The starting design is a minibinder of 89 residues that lays two strands along its target, a glycosyltransferase family 2 protein from an uncultured Oscillibacter species.

Target sequence: MISVIMLTYNRERLVSRAIESILNQTYRDFEFLIVDNGSTDKSGKIADTYAKQDARIRVIHRERGNIGAGRNTGLDAARGAYITFLDDDDWVEPDFLAFLWKMLEGSGADISICGTLGTIL

Starting binder sequence: QTYEEVYGAIMFEKNKPEKKFVFIINDDDDDDDRERIFEGTISDGDDIDEMLEAIFRVVMEQISEDGDDDSERLKRKLAAMFKRLLGSQ

Here is the predicted structure of the unmutated complex.
């Protein structure tokens, strides 16, 4: 099982897109931990609404702190053996989890990192 | 003028005191897809920030001895990517 961790803070306009991109993943053996880092907008309520509709989602509300502390809150609560992160202002393609999983399984590594270094004109 | 956009994603197994990493990056600068693969081992993985910094150090050391003109550009792009992973949000 993969634990997907998303830290969110005051991202009410974008957090739904991020959440739905995880719910649409082709790899389905996951939990989704949304750590609300003391939002003052609707971000936390939006996350709570999704959690009521999908049992894979767990929401943790905490006081605002630094990004590392928020990520570690999610890591400490994670039940999955494998961890990945998503930013609350981003979205991922349907094969995101499957791709990262295959990198681990194919290499025998304990950590997989992928990246794109592009140029925008 | 616009600058390059970089992003990255990580997945790792919890509760291993030593971790082998594989890092695959597509550098699509100019006119081609250039895939680079880095591998290594880190021994301190309990804190996400410490894990990412350790991986970054290993990768930068592996690049440092190449001596091509592309190495310095790659280092800057990777530094930006790891900074986003460390400080995203």

Both binder strands hydrogen-bond to the backbone of the target strand running from Ile111 to Leu117, while two binder helices rest against its side chains. All structures and binding effects here are model predictions, and experiments might show something different.

Each trial is compared with the incumbent, the best design so far. Mutated residues are the binder's, and the residues they contact are the target's.

## Trial 1: Met11, Asn26, Leu86

Met11 nestles among Ile2, Thr84, Leu100, Trp101 and Leu104, Asn26 pairs with the backbone of Gly115 and Leu117, and Leu86 grazes Ile67 and Arg71. What do M11V, N26A and L86Y do?

Predicted binding is weaker. Ala26 keeps the pairing and Tyr86 makes little contact, while Val11 no longer reaches Ile2 or Trp101. An underfilled pocket is a plausible cause, though the mutations are not tested separately.

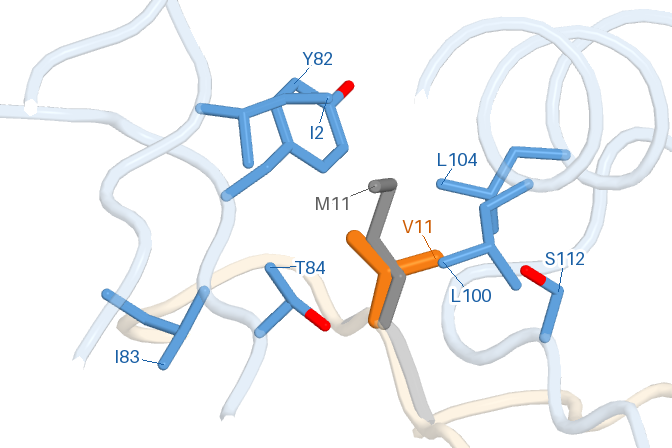
M11V near target Ile2, Thr84, Leu100 and Leu104, with the old side chain gray, the new one orange and target residues blue. Only one of the repeated predictions is pictured each time, with dashes for its possible hydrogen bonds; the text counts only contacts that most of the models share.

## Trial 2: Tyr7

Tyr7 forms a backbone hydrogen bond with Thr116. Does losing its ring through Y7S matter?

The mutation is predicted to be harmless, though no improvement. Ser7 makes the same bond, suggesting that the main chain does the work here.

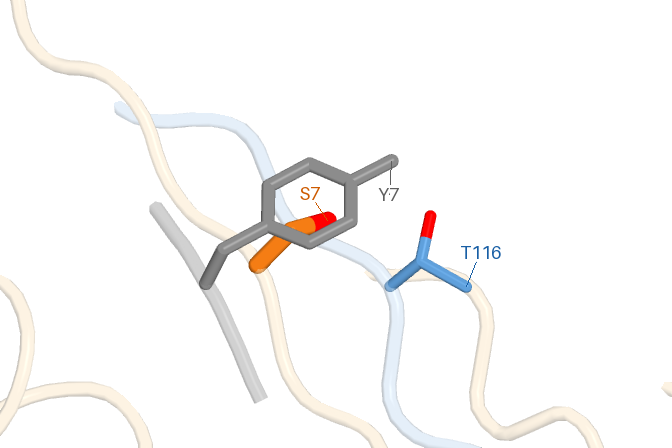
Y7S beside target Thr116.

## Trial 3: Lys77, Arg84

Lys77 leans on Leu117, and Arg84 has no lasting partner. How do K77A and R84Y fare?

Predicted affinity hardly moves. Ala77 still touches Leu117, and Tyr84 hydrogen-bonds to Asp87 and Asp90. Binder Leu78 loses Leu117, so gains and losses may cancel.

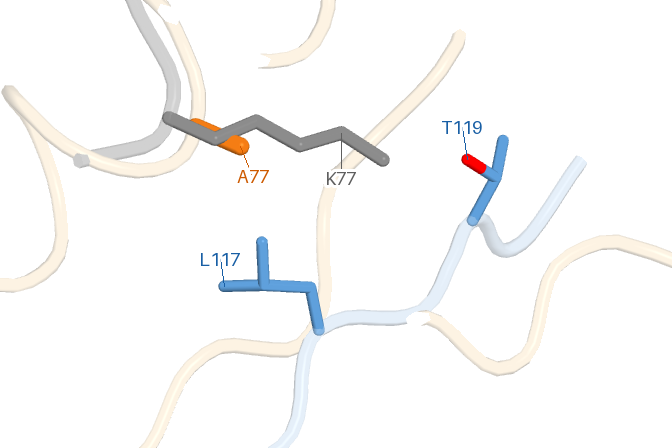
K77A with target Leu117 and Thr119.

## Trial 4: Asp27, Asp28

Asp27 only brushes Leu117, while Asp28 bonds to its backbone. What follows when D27Q and D28N remove both charges?

Binding is predicted to stay much the same. Both contacts persist, and neither seems to need a charge.

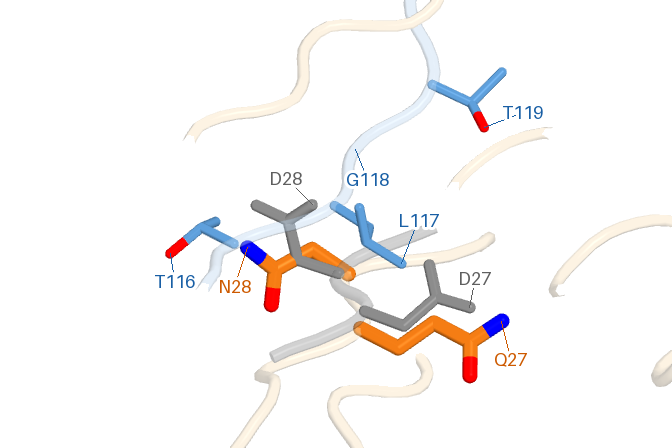
D27Q and D28N along target Thr116 to Thr119.

## Trial 5: Met51

Met51, in the first helix, rests on Ile111. What does the larger ring of M51W bring?

It is expected to reduce affinity. Trp51 still meets Ile111, but binder Ala9 loses Leu100 and binder Lys14 loses Leu75. The rigid ring may nudge the strands out of place.

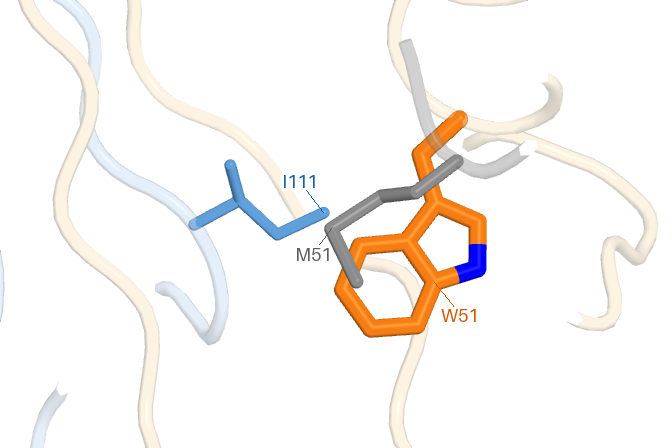
M51W against target Ile111.

## Trial 6: Ala9

Ala9 sits against Phe96 and Leu100 and pairs with the backbone of Cys114. How is the hydroxyl of A9S received?

The predicted effect is neutral. Ser9 keeps all these contacts, probably because it is nearly as small as alanine.

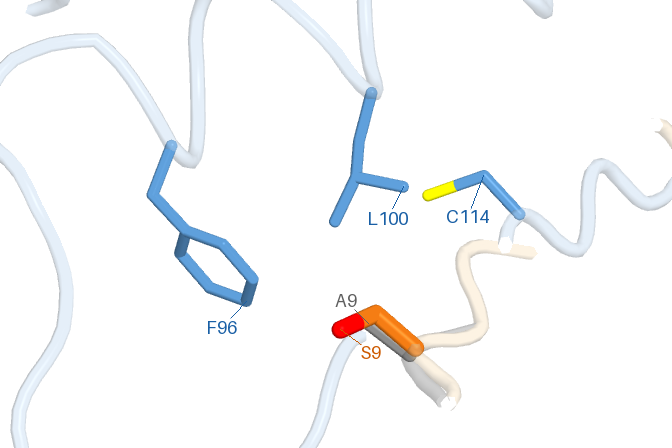
A9S with target Phe96, Leu100 and Cys114.

## Trial 7: Glu4, Glu5, Asn26

Glu4 skims Gly118 to Ile120, Glu5 bonds to the backbone of Gly118, and Asn26 pairs with Gly115 and Leu117. Where do E4S, E5W and N26F lead?

Predicted binding is about level. Phe26 gains Phe99, but Trp5 has no steady partner and Ser4 drifts toward Asp90 and Trp91. The new aromatic contact may offset a looser strand end.

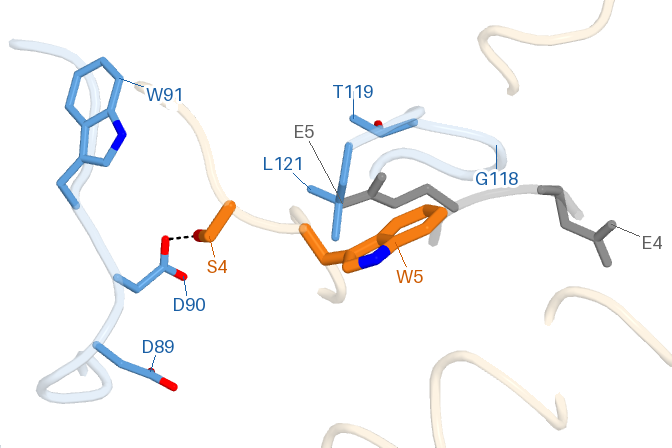
E4S and E5W near target Asp90, Trp91 and Gly118, with the old binder laid onto the new pose.

## Trial 8: Glu5, Val22

Glu5 holds the backbone of Gly118, while Val22 lies against Ser107, Ala109 and Ser112. What about E5D with V22I?

The pair is expected to enhance affinity, and this design becomes the incumbent. Both residues keep their partners, and binder Asp49 gains a salt bridge to Arg71. Isoleucine may fill its site more snugly, but neither mutation can be credited alone.

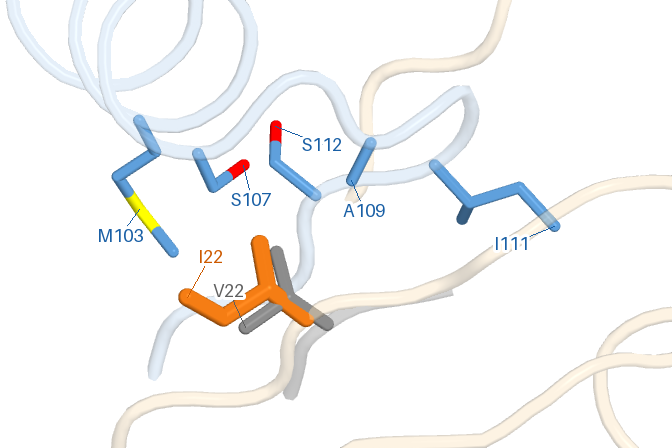
V22I among target Ser107, Ala109 and Ser112.

## Trial 9: Lys20, Asp46

Lys20 anchors its backbone to Asp110 and Ile111, and Asp46 lies just within reach of Leu75. What comes of K20L and D46W?

They are predicted to destabilize the complex severely. Leu20 touches Ile111 and Ile113 but loses the hydrogen bonds, and Trp46 finds no steady partner. Binder Lys16 also loses its salt bridge to Asp110, so the start of the second strand has probably slipped.

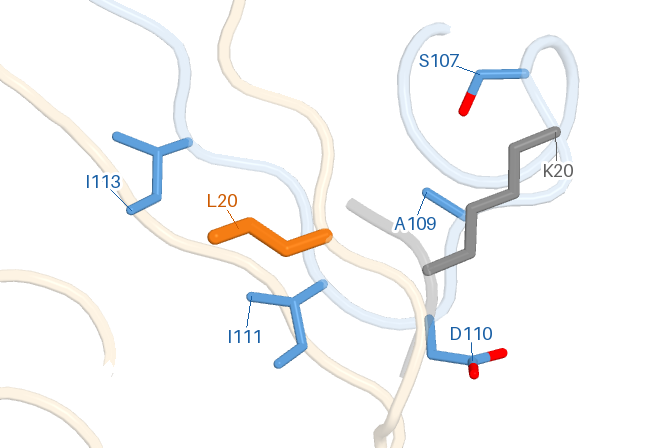
K20L near target Asp110, Ile111 and Ile113.

## Trial 10: Glu13, Ile24, Asp28

Glu13 touches Tyr82 and sits near the like-charged Asp110, Ile24 rests on Met103, and Asp28 pairs with Leu117. How do E13K, I24T and D28L play out?

Predicted binding is stronger, and all three pass into the new incumbent. Lys13 lies against Asp110 and forms a salt bridge with Glu105, Thr24 retains Met103, and Leu28 adds contact with Thr116. Swapping repulsion for attraction is a likely contributor, although its share is unknown.

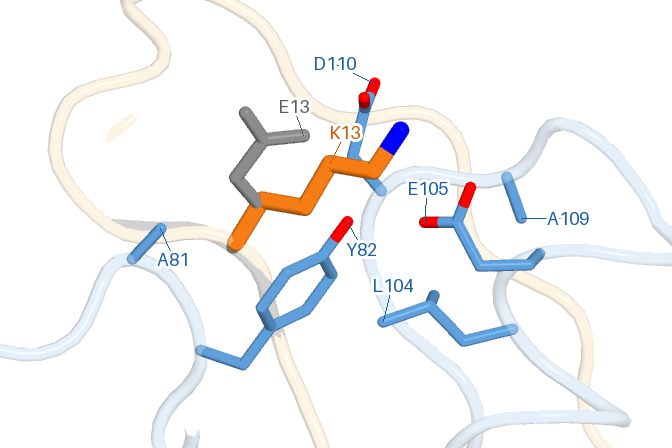
E13K with target Tyr82, Glu105 and Asp110.

## Trial 11: Phe23, Ile42

Phe23 presses on Ile113, and Ile42 on Ile111. What happens when F23Y and I42T each introduce a hydroxyl?

Together they are predicted to diminish binding. Tyr23 stays on Ile113, but Thr42 scarcely reaches Ile111, and binder Phe82 loses Ile113. These two target isoleucines seem to prefer nonpolar cover.

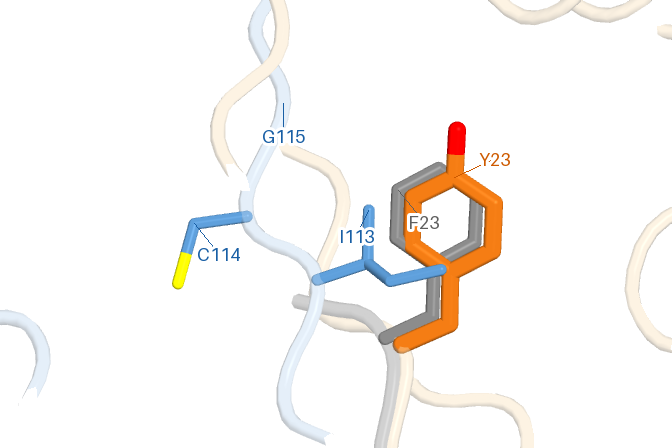
F23Y beside target Ile113, Cys114 and Gly115.

## Trial 12: Ile55, Leu86

Ile55 spans Ile111 and Ile113, and in the incumbent the backbone of Leu86 bonds to Arg71. What is the effect of I55Y and L86I?

Predicted binding is far weaker. Tyr55 keeps only Ile113, Ile86 loses the hydrogen bond, and binder Met81 and Phe82 lose Leu117 and Ile113, respectively. The bulky tyrosine may push the helices away, though L86I could share the blame.

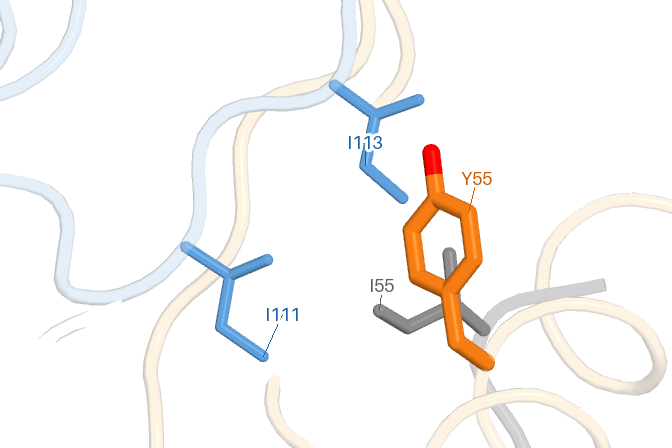
I55Y with target Ile111 and Ile113.

## Trial 13: Lys20, Asp27

Lys20 still bonds to Asp110 and Ile111, and Asp27 still only brushes Leu117. How do K20Y and D27N compare?

The combination is predicted to be harmful. Asn27 remains marginal, while Tyr20 touches Ile111 without the backbone bonds. Leucine loses those bonds too, hinting that hydrophobic residues here disturb the strand pairing.

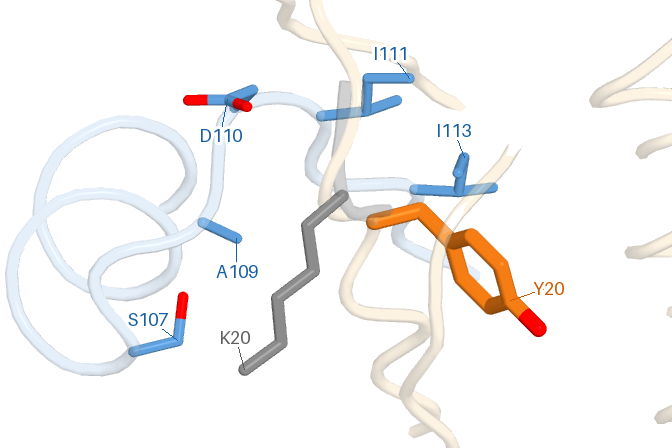
K20Y near target Asp110, Ile111 and Ile113.

## Trial 14: Met11, Lys14, Asp27

Met11 fills its pocket, Lys14 bonds to the backbone of Leu75, Ala78 and Ala81, and Asp27 sits loosely by Leu117. What results from M11N, K14Y and D27M?

They are expected to reduce affinity sharply. No reliable binding pose emerges, so the new contacts are unknown. Burying a polar amide in the pocket would probably be costly, as might losing the lysine.

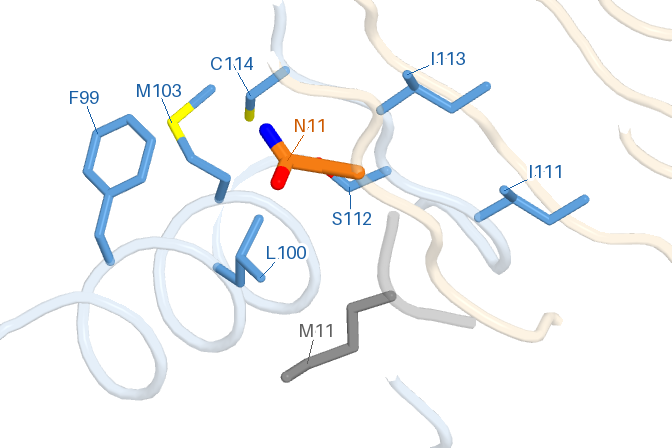
M11N near target Leu100, Met103 and Ser112, with the variant laid onto the earlier design's pose.

## Trial 15: Ala9

Ala9 touches Phe96 and Leu100 in this incumbent too. Does A9S behave differently on the changed background?

Predicted affinity is essentially unchanged. Ser9 preserves the local contacts, and binder Asp5 loses Thr119 at no evident cost.

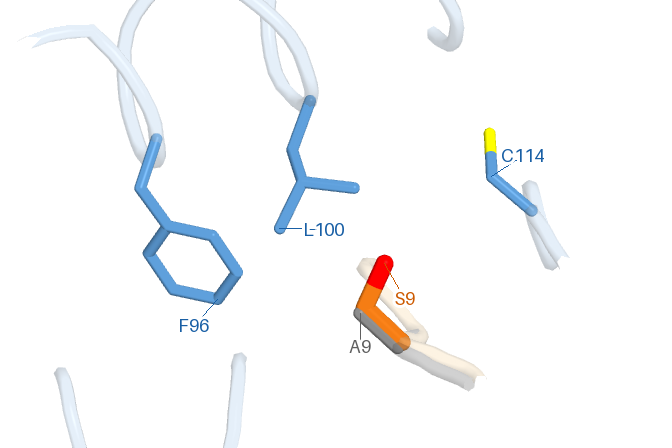
A9S beside target Phe96, Leu100 and Cys114.

## Trial 16: Phe23

Phe23 sets its ring against Ile113. What if F23M replaces it with a flexible chain?

This is predicted to boost binding, and the variant takes over as incumbent. Met23 touches the same Ile113, so the contacts alone do not explain the gain. Methionine may mold itself better to the branched side chain.

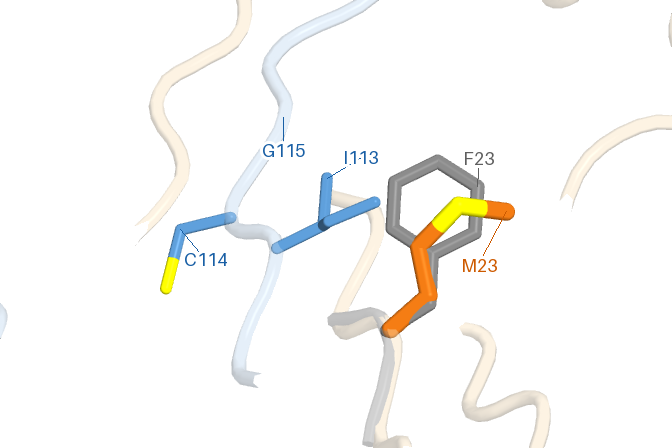
F23M with target Ile113, Cys114 and Gly115.

## Trial 17: Ala9

Ala9 still faces Phe96 and Leu100. With Met23 in place, what does A9S do?

Again the predicted effect is neutral, and alanine stays. The contacts are identical, suggesting that either small residue fits.

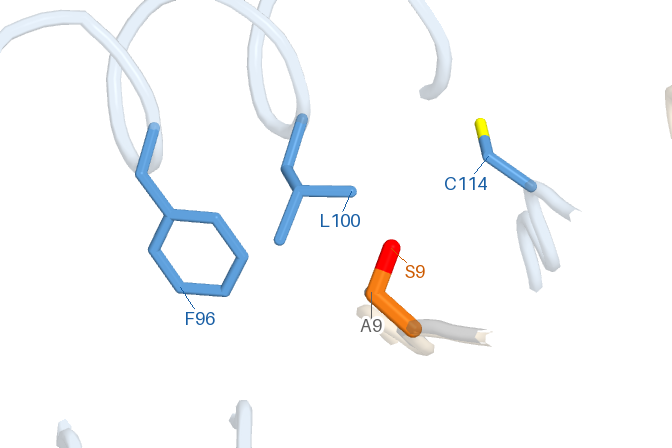
A9S against target Phe96, Leu100 and Cys114.

## What the target wants

The best design carries E5D, E13K, V22I, F23M, I24T and D28L. Its predicted binding is far stronger than the starting design's, and its interface is modelled with confidence.

Best binder sequence: QTYEDVYGAIMFKKNKPEKKFIMTINDLDDDDDRERIFEGTISDGDDIDEMLEAIFRVVMEQISEDGDDDSERLKRKLAAMFKRLLGSQ

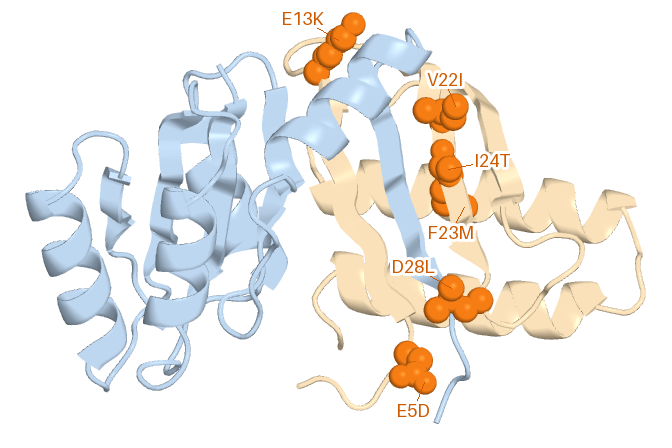
The whole final complex, with the target pale blue, the binder pale orange and side chains that differ from the start as orange spheres.

The predictions favor two binder strands with intact backbone pairing along target Asp110 to Gly118. They favor a long nonpolar residue at binder position 11, reaching toward target Ile2 and Trp101, and a small one at position 9. Target Ile111 and Ile113 are best covered by moderately sized nonpolar side chains, here binder Met23, Ile42, Met51 and Ile55, with binder Ile22 on the strand's other face. Around acidic target Asp110, the favored designs carry lysines at binder positions 13, 16 and 20. Position 7 appears to need mainly its backbone.

The changes to avoid are larger rings at binder positions 51 and 55, hydrophobic replacements for Lys20, and short or polar residues at 11 and 42. Of these warnings, only the one at position 51 rests on a mutation tested alone.